Engineer: The target is a beta-lactamase from Helicobacter pylori: MAEPNPEELFDLGMLSYNKQDFSKARKYFEKACNLKEGGGCGALGDLYENGEGVEKNSKKAAQFYSKACELKDGRGCGALGRLYYQNGQGVEKNLTKAAHFCSKACDLNDSEGCKNLGSLYYNGEGVKQDSKKAAALFEKACKLGDQEACEMLKELK

The starting design is a 63-residue minibinder: NEEIERQRRKIAFVIFFGSGADKYANAYPEMETPETRARRMKFRRELERLLEELRRLKREAAQ

Predicted structure:
């Protein structure tokens, strides 16, 4: 009898989460993450960040997002970048790391990562200010389907 | 023109900060909760307000 593969475990986790069965969702995401499914790792990060089915723990959230990023899940990279941008979340704010992880997310074609990196370049946060590079990053995010990036690009003209 | 650039910088900041409001769940609609939806809608209203002000400033500068 075949056991669920990592992607199927992730999907079962998402179904459980949708039903607000966070305990079951966590168990499926744990199995998926242990089998190197980056989405499962990232979803665990969300559960710990929000305290859903577990005690809220931003340090653990960052660890699971980092695992997702190492597994080439761009959304995990982007989430980790966000935690480094925010202050007082149990992870010390670090704009250089925020830019680094947004860049990794964008390289993995995560539109939100590209959009966020564009914002960092536009304002010179964690990187040297560069409006031309910011516009290119907003354009990439727009082409990847991010409507906010499209609107920002339009208004920069 | 300085006022326009100040507004653009404000918009870029709001875009980044608002993106963090919905965590990993933005990519998975199934993970959205009423709380995360409320935060997302508040962010979208603020962003739209800032964009409308930018458009007004640009129209005034073009006169």
């Amino acid at each position: 009898m075949a056991e669920p593969n990592p992607e199927e475990l992730f999907d079962l986790g998402m179904l459980s989460y949708n039903k607000q069965d966070f305990s079951k969702a966590r168990k499926y995401f744990e199995k998926a993450c242990n089998l190197k499914e980056g989405g499962g790792c990232g979803a665990l990060g969300d559960l710990y960040e929000n305290g859903e089915g577990v005690e809220k723990n931003s340090k653990k959230a960052a660890q699971f997002y980092s695992k997702a990023c190492e597994l080439k899940d761009g959304r995990g990279c982007g989430a980790l970048g966000r935690l480094y941008y925010q202050n007082g979340q149990g992870v010390e704010k670090n704009l250089t790391k925020a830019a680094h992880f947004c860049s990794k997310a964008c390289d993995l074609n995560d539109s939100e990562g590209c959009k966020n990196l564009g914002s960092l370049y536009y304002n010179g946060e964690g990187v040297k200010q560069d409006s031309k590079k910011a516009a290119a990053l907003f354009e990439k995010a727009c082409k990847l389907g991010d409507q906010e990036a499209c609107e920002m690009l339009k208004e920069l003209k | 023109n300085e006022e326009i650039e100040r507004q653009r910088r404000k918009i870029a900041f709001v875009i980044f900060f608002g993106s963090g409001a919905d965590k990993y769940a933005n990519a998975y609609p199934e993970m959205e909760t009423p709380e995360t939806r409320a935060r997302r809608m508040k962010f979208r209203r603020e962003l739209e307000r800032l964009l409308e002000e930018l458009r007004r400033l640009k129209r005034e500068a073009a006169q």

What does the site look like?

Analyst: Every structure and binding outcome here is a prediction from a modeled interface, not a measurement. Binder helix 1 lies against target Y85, K115, S119, Y122 and M152. Helix 2 meets target D46, D73 and R75, the following loop reaches target M14 and Y17, and helix 3 runs past the target's acidic E148, E151 and E155.

Engineer: What does M31E do? That binder loop methionine rests on target M14 and Y17, with a backbone hydrogen bond to Y17.

Analyst: Predicted affinity is about the same. The glutamate lies against target N18 instead, and new contacts from binder F17 may offset the lost packing. The starting design remains the template, meaning the best design so far.

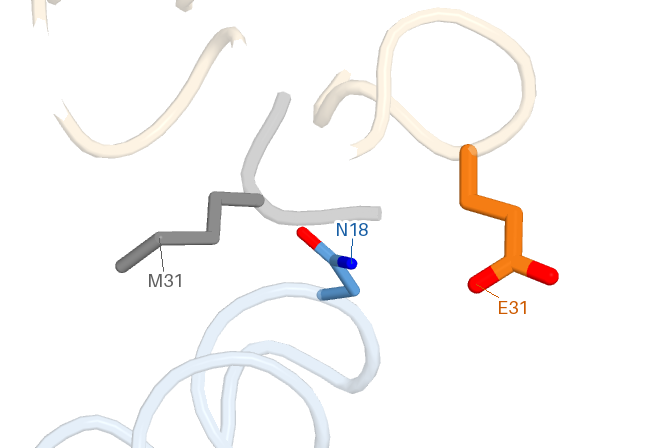
M31E beside target N18, with the old side chain gray, the new one orange and the target blue. Dashes in these pictures mark polar contacts in a single prediction; the text goes by what most predictions agree on, which may be fewer bonds.

Engineer: And F16R, in helix 1? The ring sits among target R82, Y85, C102, N116, S119 and L120.

Analyst: The calculation has no real preference, so the template stays. Arginine hydrogen-bonds to target Y85 and pairs with E125, perhaps compensating for the missing ring.

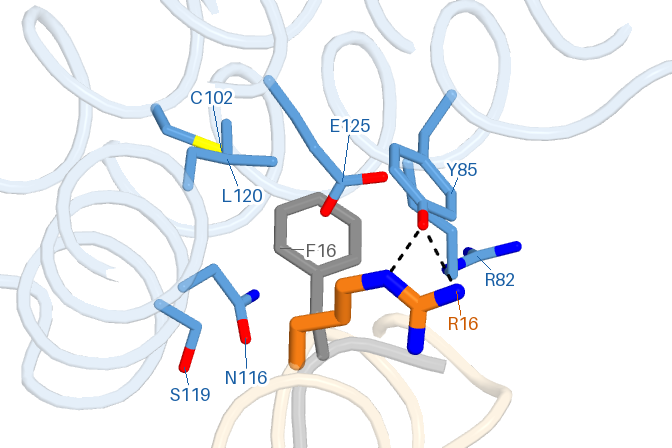
F16R among target R82, Y85, N116, S119 and E125.

Engineer: Binder G20, in a loop, hydrogen-bonds to target R82 through its backbone. What about G20K?

Analyst: Expected affinity hardly moves, and the edit is not kept. The bond disappears and lysine only grazes target E112, though added packing by binder I15 and F17 may balance that.

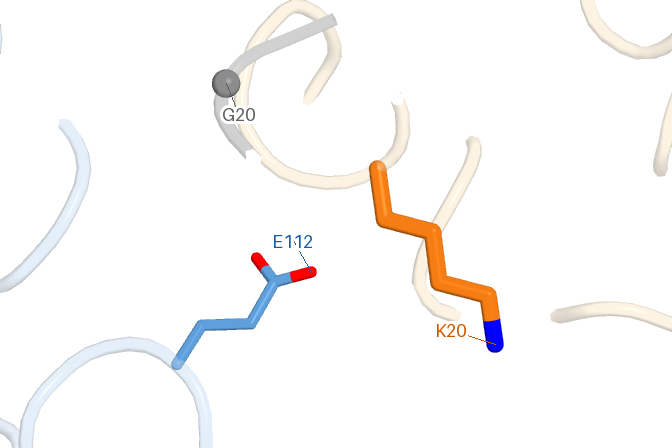
G20K near target E112.

Engineer: L54F changes a helix 3 leucine that leans on target E155.

Analyst: That is strongly disfavored by the calculation. No reliable bound arrangement emerges, so contacts cannot explain it; the ring may simply be too bulky.

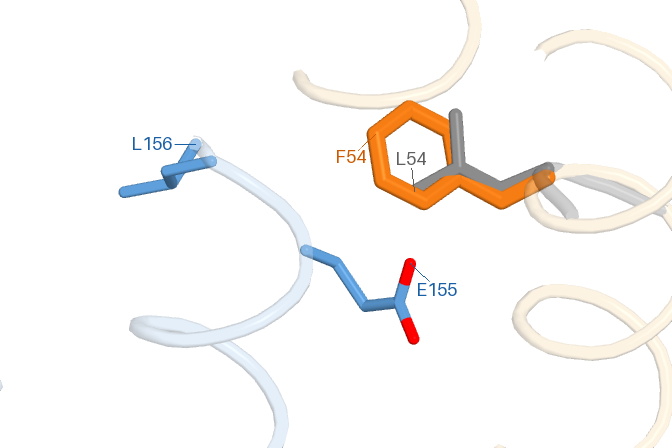
L54F overlaid on the template's pose, by target E155 and L156.

Engineer: How about A27Q/Y28I? Binder A27 in helix 2 touches target R75, and Y28 in the next loop touches target F10 and M14.

Analyst: By the model it is a draw, and the template stands. Both new residues contact target R75, and the glutamine hydrogen-bonds to target E112, possibly making up for the lost aromatic packing.

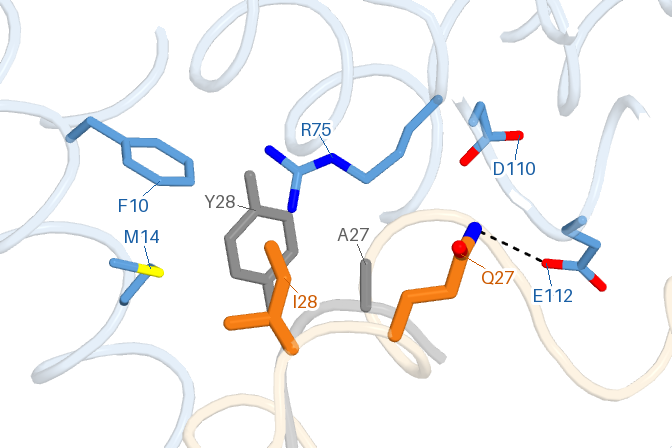
A27Q/Y28I with target F10, M14, R75 and E112.

Engineer: L47V shortens a helix 3 side chain lying against target E148.

Analyst: It is expected to enhance affinity, and this design becomes the template. Valine scarcely reaches E148, while binder N26 and A27 gain hydrogen bonds to target N50 and D46, respectively. A smaller residue may let the binder settle differently, but the local contact does not explain the gain.

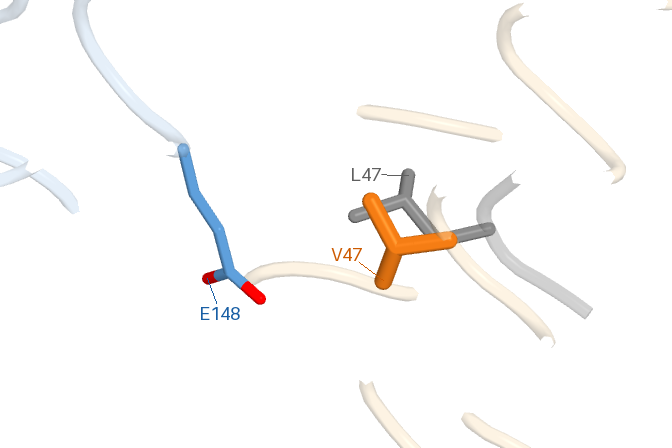
L47V beside target E148.

Engineer: What of E30H/F43H? Binder loop residue E30 touches target M14 and pairs with R75; binder F43 in helix 3 just brushes target E148.

Analyst: The pair is favored by the calculation and joins L47V in the template. Binder H30 keeps the M14 contact and adds a backbone hydrogen bond to target N18, while binder H43 still only brushes E148. The pose shifts too, and neither edit can be credited alone.

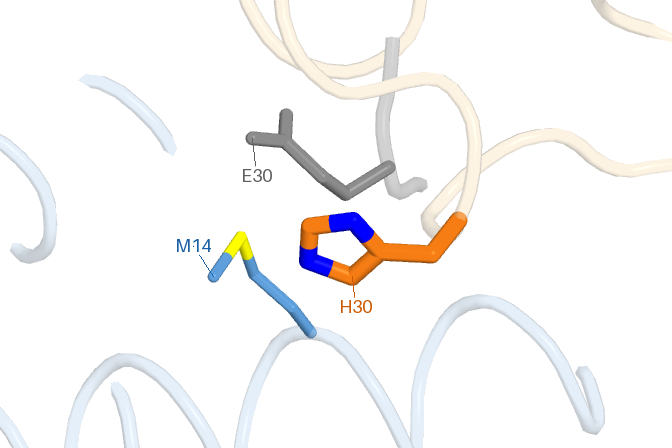
E30H beside target M14.

Engineer: T36M/L51K alters helix 3, where the threonine touches target Y17 and the leucine target E151.

Analyst: This design is much less likely to bind, by the model. Methionine retains Y17 and lysine forms a salt bridge with E151, yet binder H30 loses its contacts. Those distant losses may outweigh the charge pair, though either edit could be responsible.

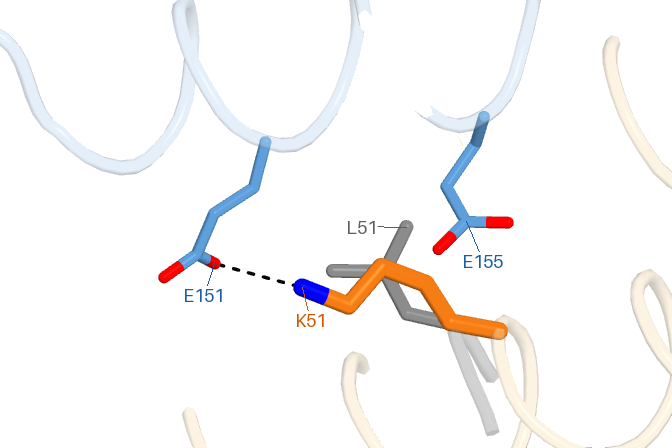
L51K with target E151 and E155.

Engineer: And A12N? This helix 1 alanine nestles against target S119 and makes a backbone hydrogen bond to it.

Analyst: It is expected to reduce affinity sharply. Asparagine hydrogen-bonds to target S119, N123 and E125, but the pose shifts and binder R8 leaves target E155 and L156. Probably the larger side chain displaces the helix, costing more than the new bonds return.

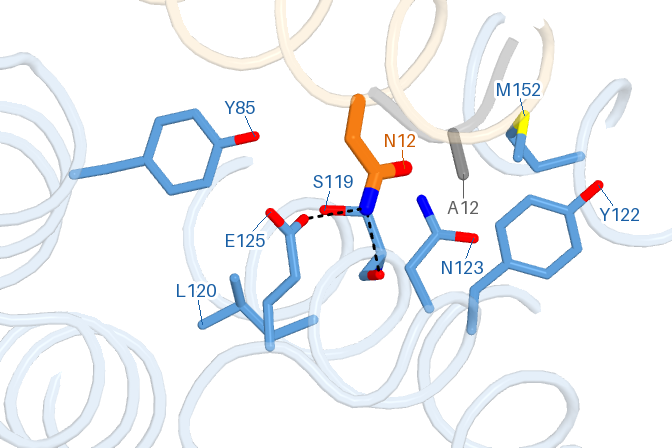
A12N among target S119, Y122, N123 and E125.

Engineer: Binder R8, also in helix 1, lies on target Y122 and L156 and hydrogen-bonds to the E155 backbone. What does R8N do?

Analyst: The calculation disfavors it heavily. Asparagine holds no lasting contact, presumably because it is too short to span the gap that arginine crosses.

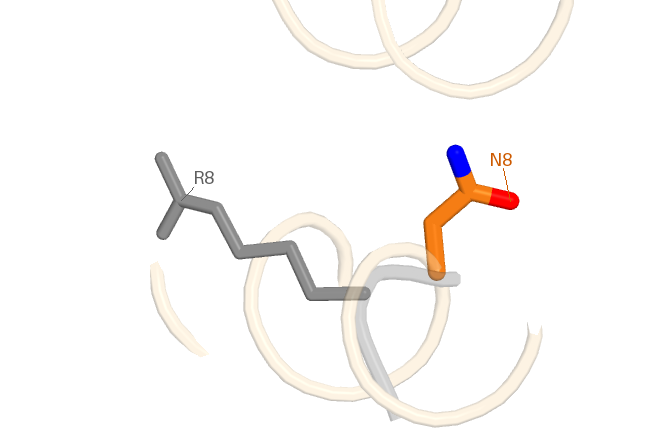
R8N, with no target residue near enough to draw.

Engineer: What about E5R/G20Y? Binder E5 in helix 1 hydrogen-bonds to target Y122, and the glycine has its backbone bond to target R82.

Analyst: Binding becomes far less likely, by the model. Arginine finds no stable partner, tyrosine rests on R82 without the bond, and binder A12 leaves target S119. Since G20K was tolerated earlier, losing glycine seems an insufficient explanation; the charge reversal or the ring could be at fault.

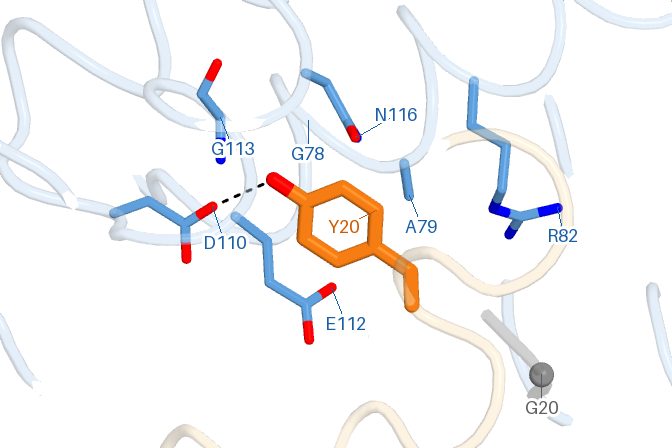
G20Y near target R82, D110, E112 and N116.

Engineer: A21D replaces a loop alanine that touches target E49 and bonds through its backbone to target N50.

Analyst: A large reduction in affinity is expected. Aspartate makes no persistent contact, and neighboring binder D22 loses its bond to N50. Repulsion from the target's acidic D46 and E49 is a plausible cause.

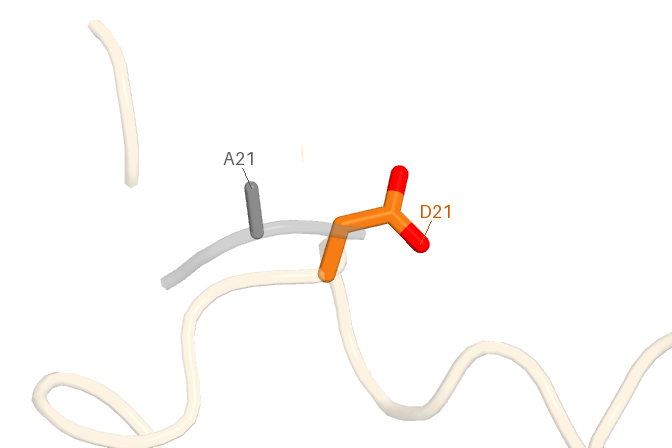
A21D, with no target residue within drawing range.

Engineer: How does I15D/Y28E fare? Binder I15 in helix 1 contacts target K115, E148 and M152; the loop tyrosine contacts target F10, M14 and R75.

Analyst: It is strongly disfavored by the calculation. The acids form salt bridges with K115 and R75, but aspartate loses M152 and sits near the like-charged E148. Charge pairs apparently cannot replace the packing here, although the edits' effects cannot be separated.

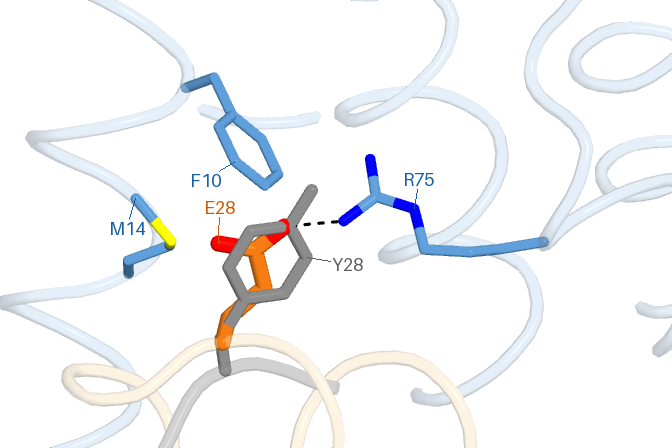
Y28E with target F10, M14 and R75.

Engineer: And A21P/Y24R? The alanine meets target E49 and N50, while binder Y24 in helix 2 is tucked against target G42, D46 and R75 and hydrogen-bonds to D73.

Analyst: Predicted affinity is roughly unchanged, and the template is retained. Proline has no lasting contact and arginine only skims target N50, so the contacts do not explain this tolerance. It does suggest that A21D suffers from its charge more than from lost contacts.

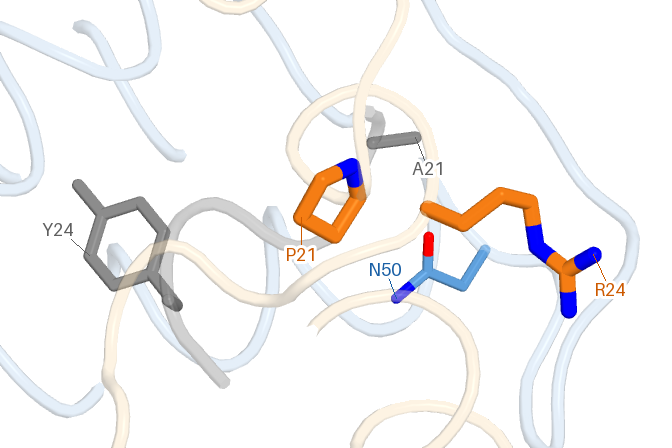
A21P/Y24R near target N50.

Engineer: H30V changes the loop histidine that touches target M14 and bonds through its backbone to target N18.

Analyst: That is less likely to bind, by the model, so histidine stays. Valine preserves both contacts, but the pose shifts and contacts around binder A21 to K23 rearrange, suggesting an indirect cost.

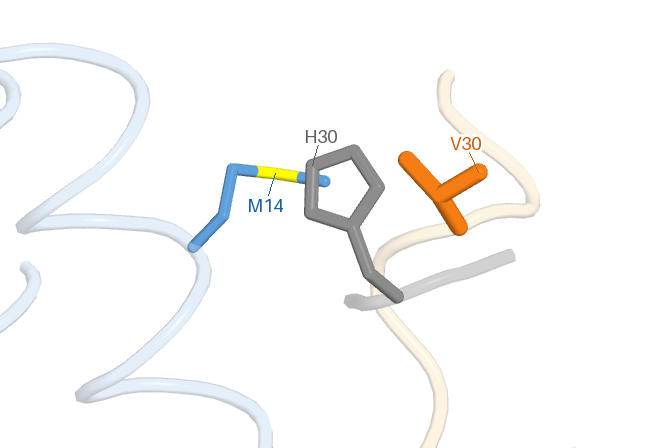
H30V beside target M14.

Engineer: What about A12Q, at the alanine against target S119?

Analyst: It is expected to reduce affinity greatly. The model gives no dependable placement for this design. Together with A12N, that suggests there is room only for a small residue.

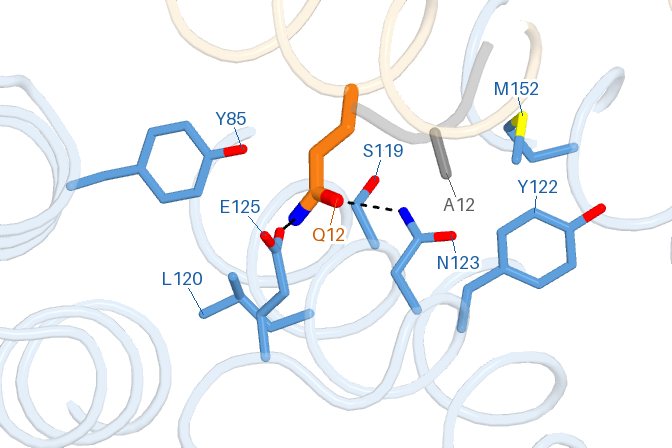
A12Q among target S119, Y122, N123 and E125.

Engineer: F13K replaces a helix 1 ring resting on target Y85.

Analyst: The calculation strongly favors it, and it enters the template. Lysine forms a salt bridge with target E125, and binder S19 gains hydrogen bonds to target E112. A flexible positive side chain probably suits this spot because an acid lies within reach.

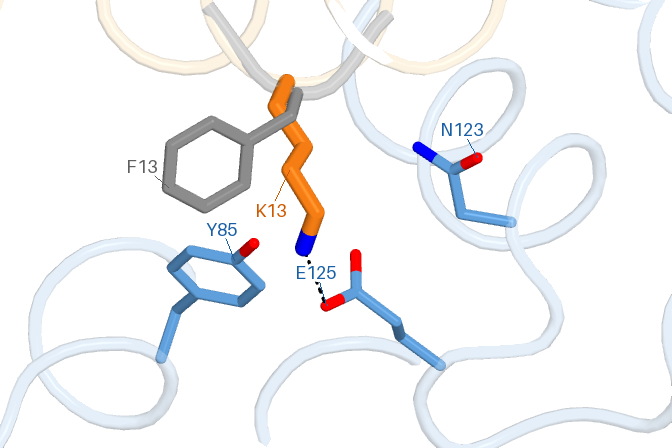
F13K with target Y85, N123 and E125.

Engineer: Which design is best overall?

Analyst: F13K/E30H/F43H/L47V, which the model rates far more likely to bind than the start: NEEIERQRRKIAKVIFFGSGADKYANAYPHMETPETRARRMKHRREVERLLEELRRLKREAAQ

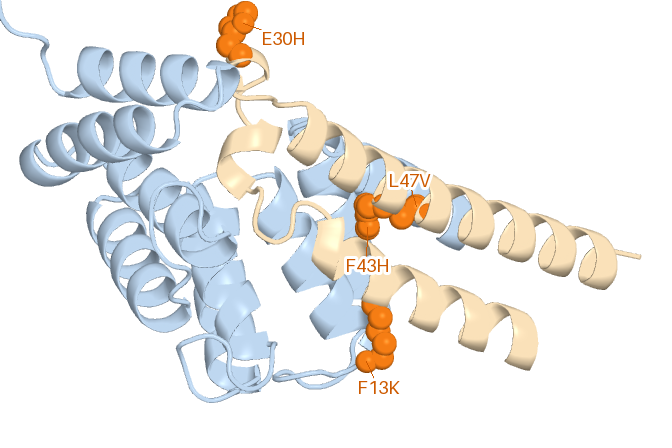
The final complex, with the target pale blue, the binder pale orange and side chains that differ from the start as orange spheres.

Engineer: So what does this target want from a binder?

Analyst: In helix 1, the predictions favor a long arginine at 8, a small alanine at 12 and a lysine at 13 facing target E125. Binder I15 and F16 supply hydrophobic packing, though 16 also tolerates arginine. Binder Y24 and Y28 contact the surface around target R75, but each can be replaced alongside another edit.

In helix 3, they favor valine at 47 and leucine at 54, with binder R44, R55 and K58 pairing with target E151 and E155. Histidines at 30 and 43 are favored together. They argue against enlarging 12 or 54, shortening 8, or placing an acid at 21, and against accepting a new salt bridge or hydrogen bond without checking what it displaces.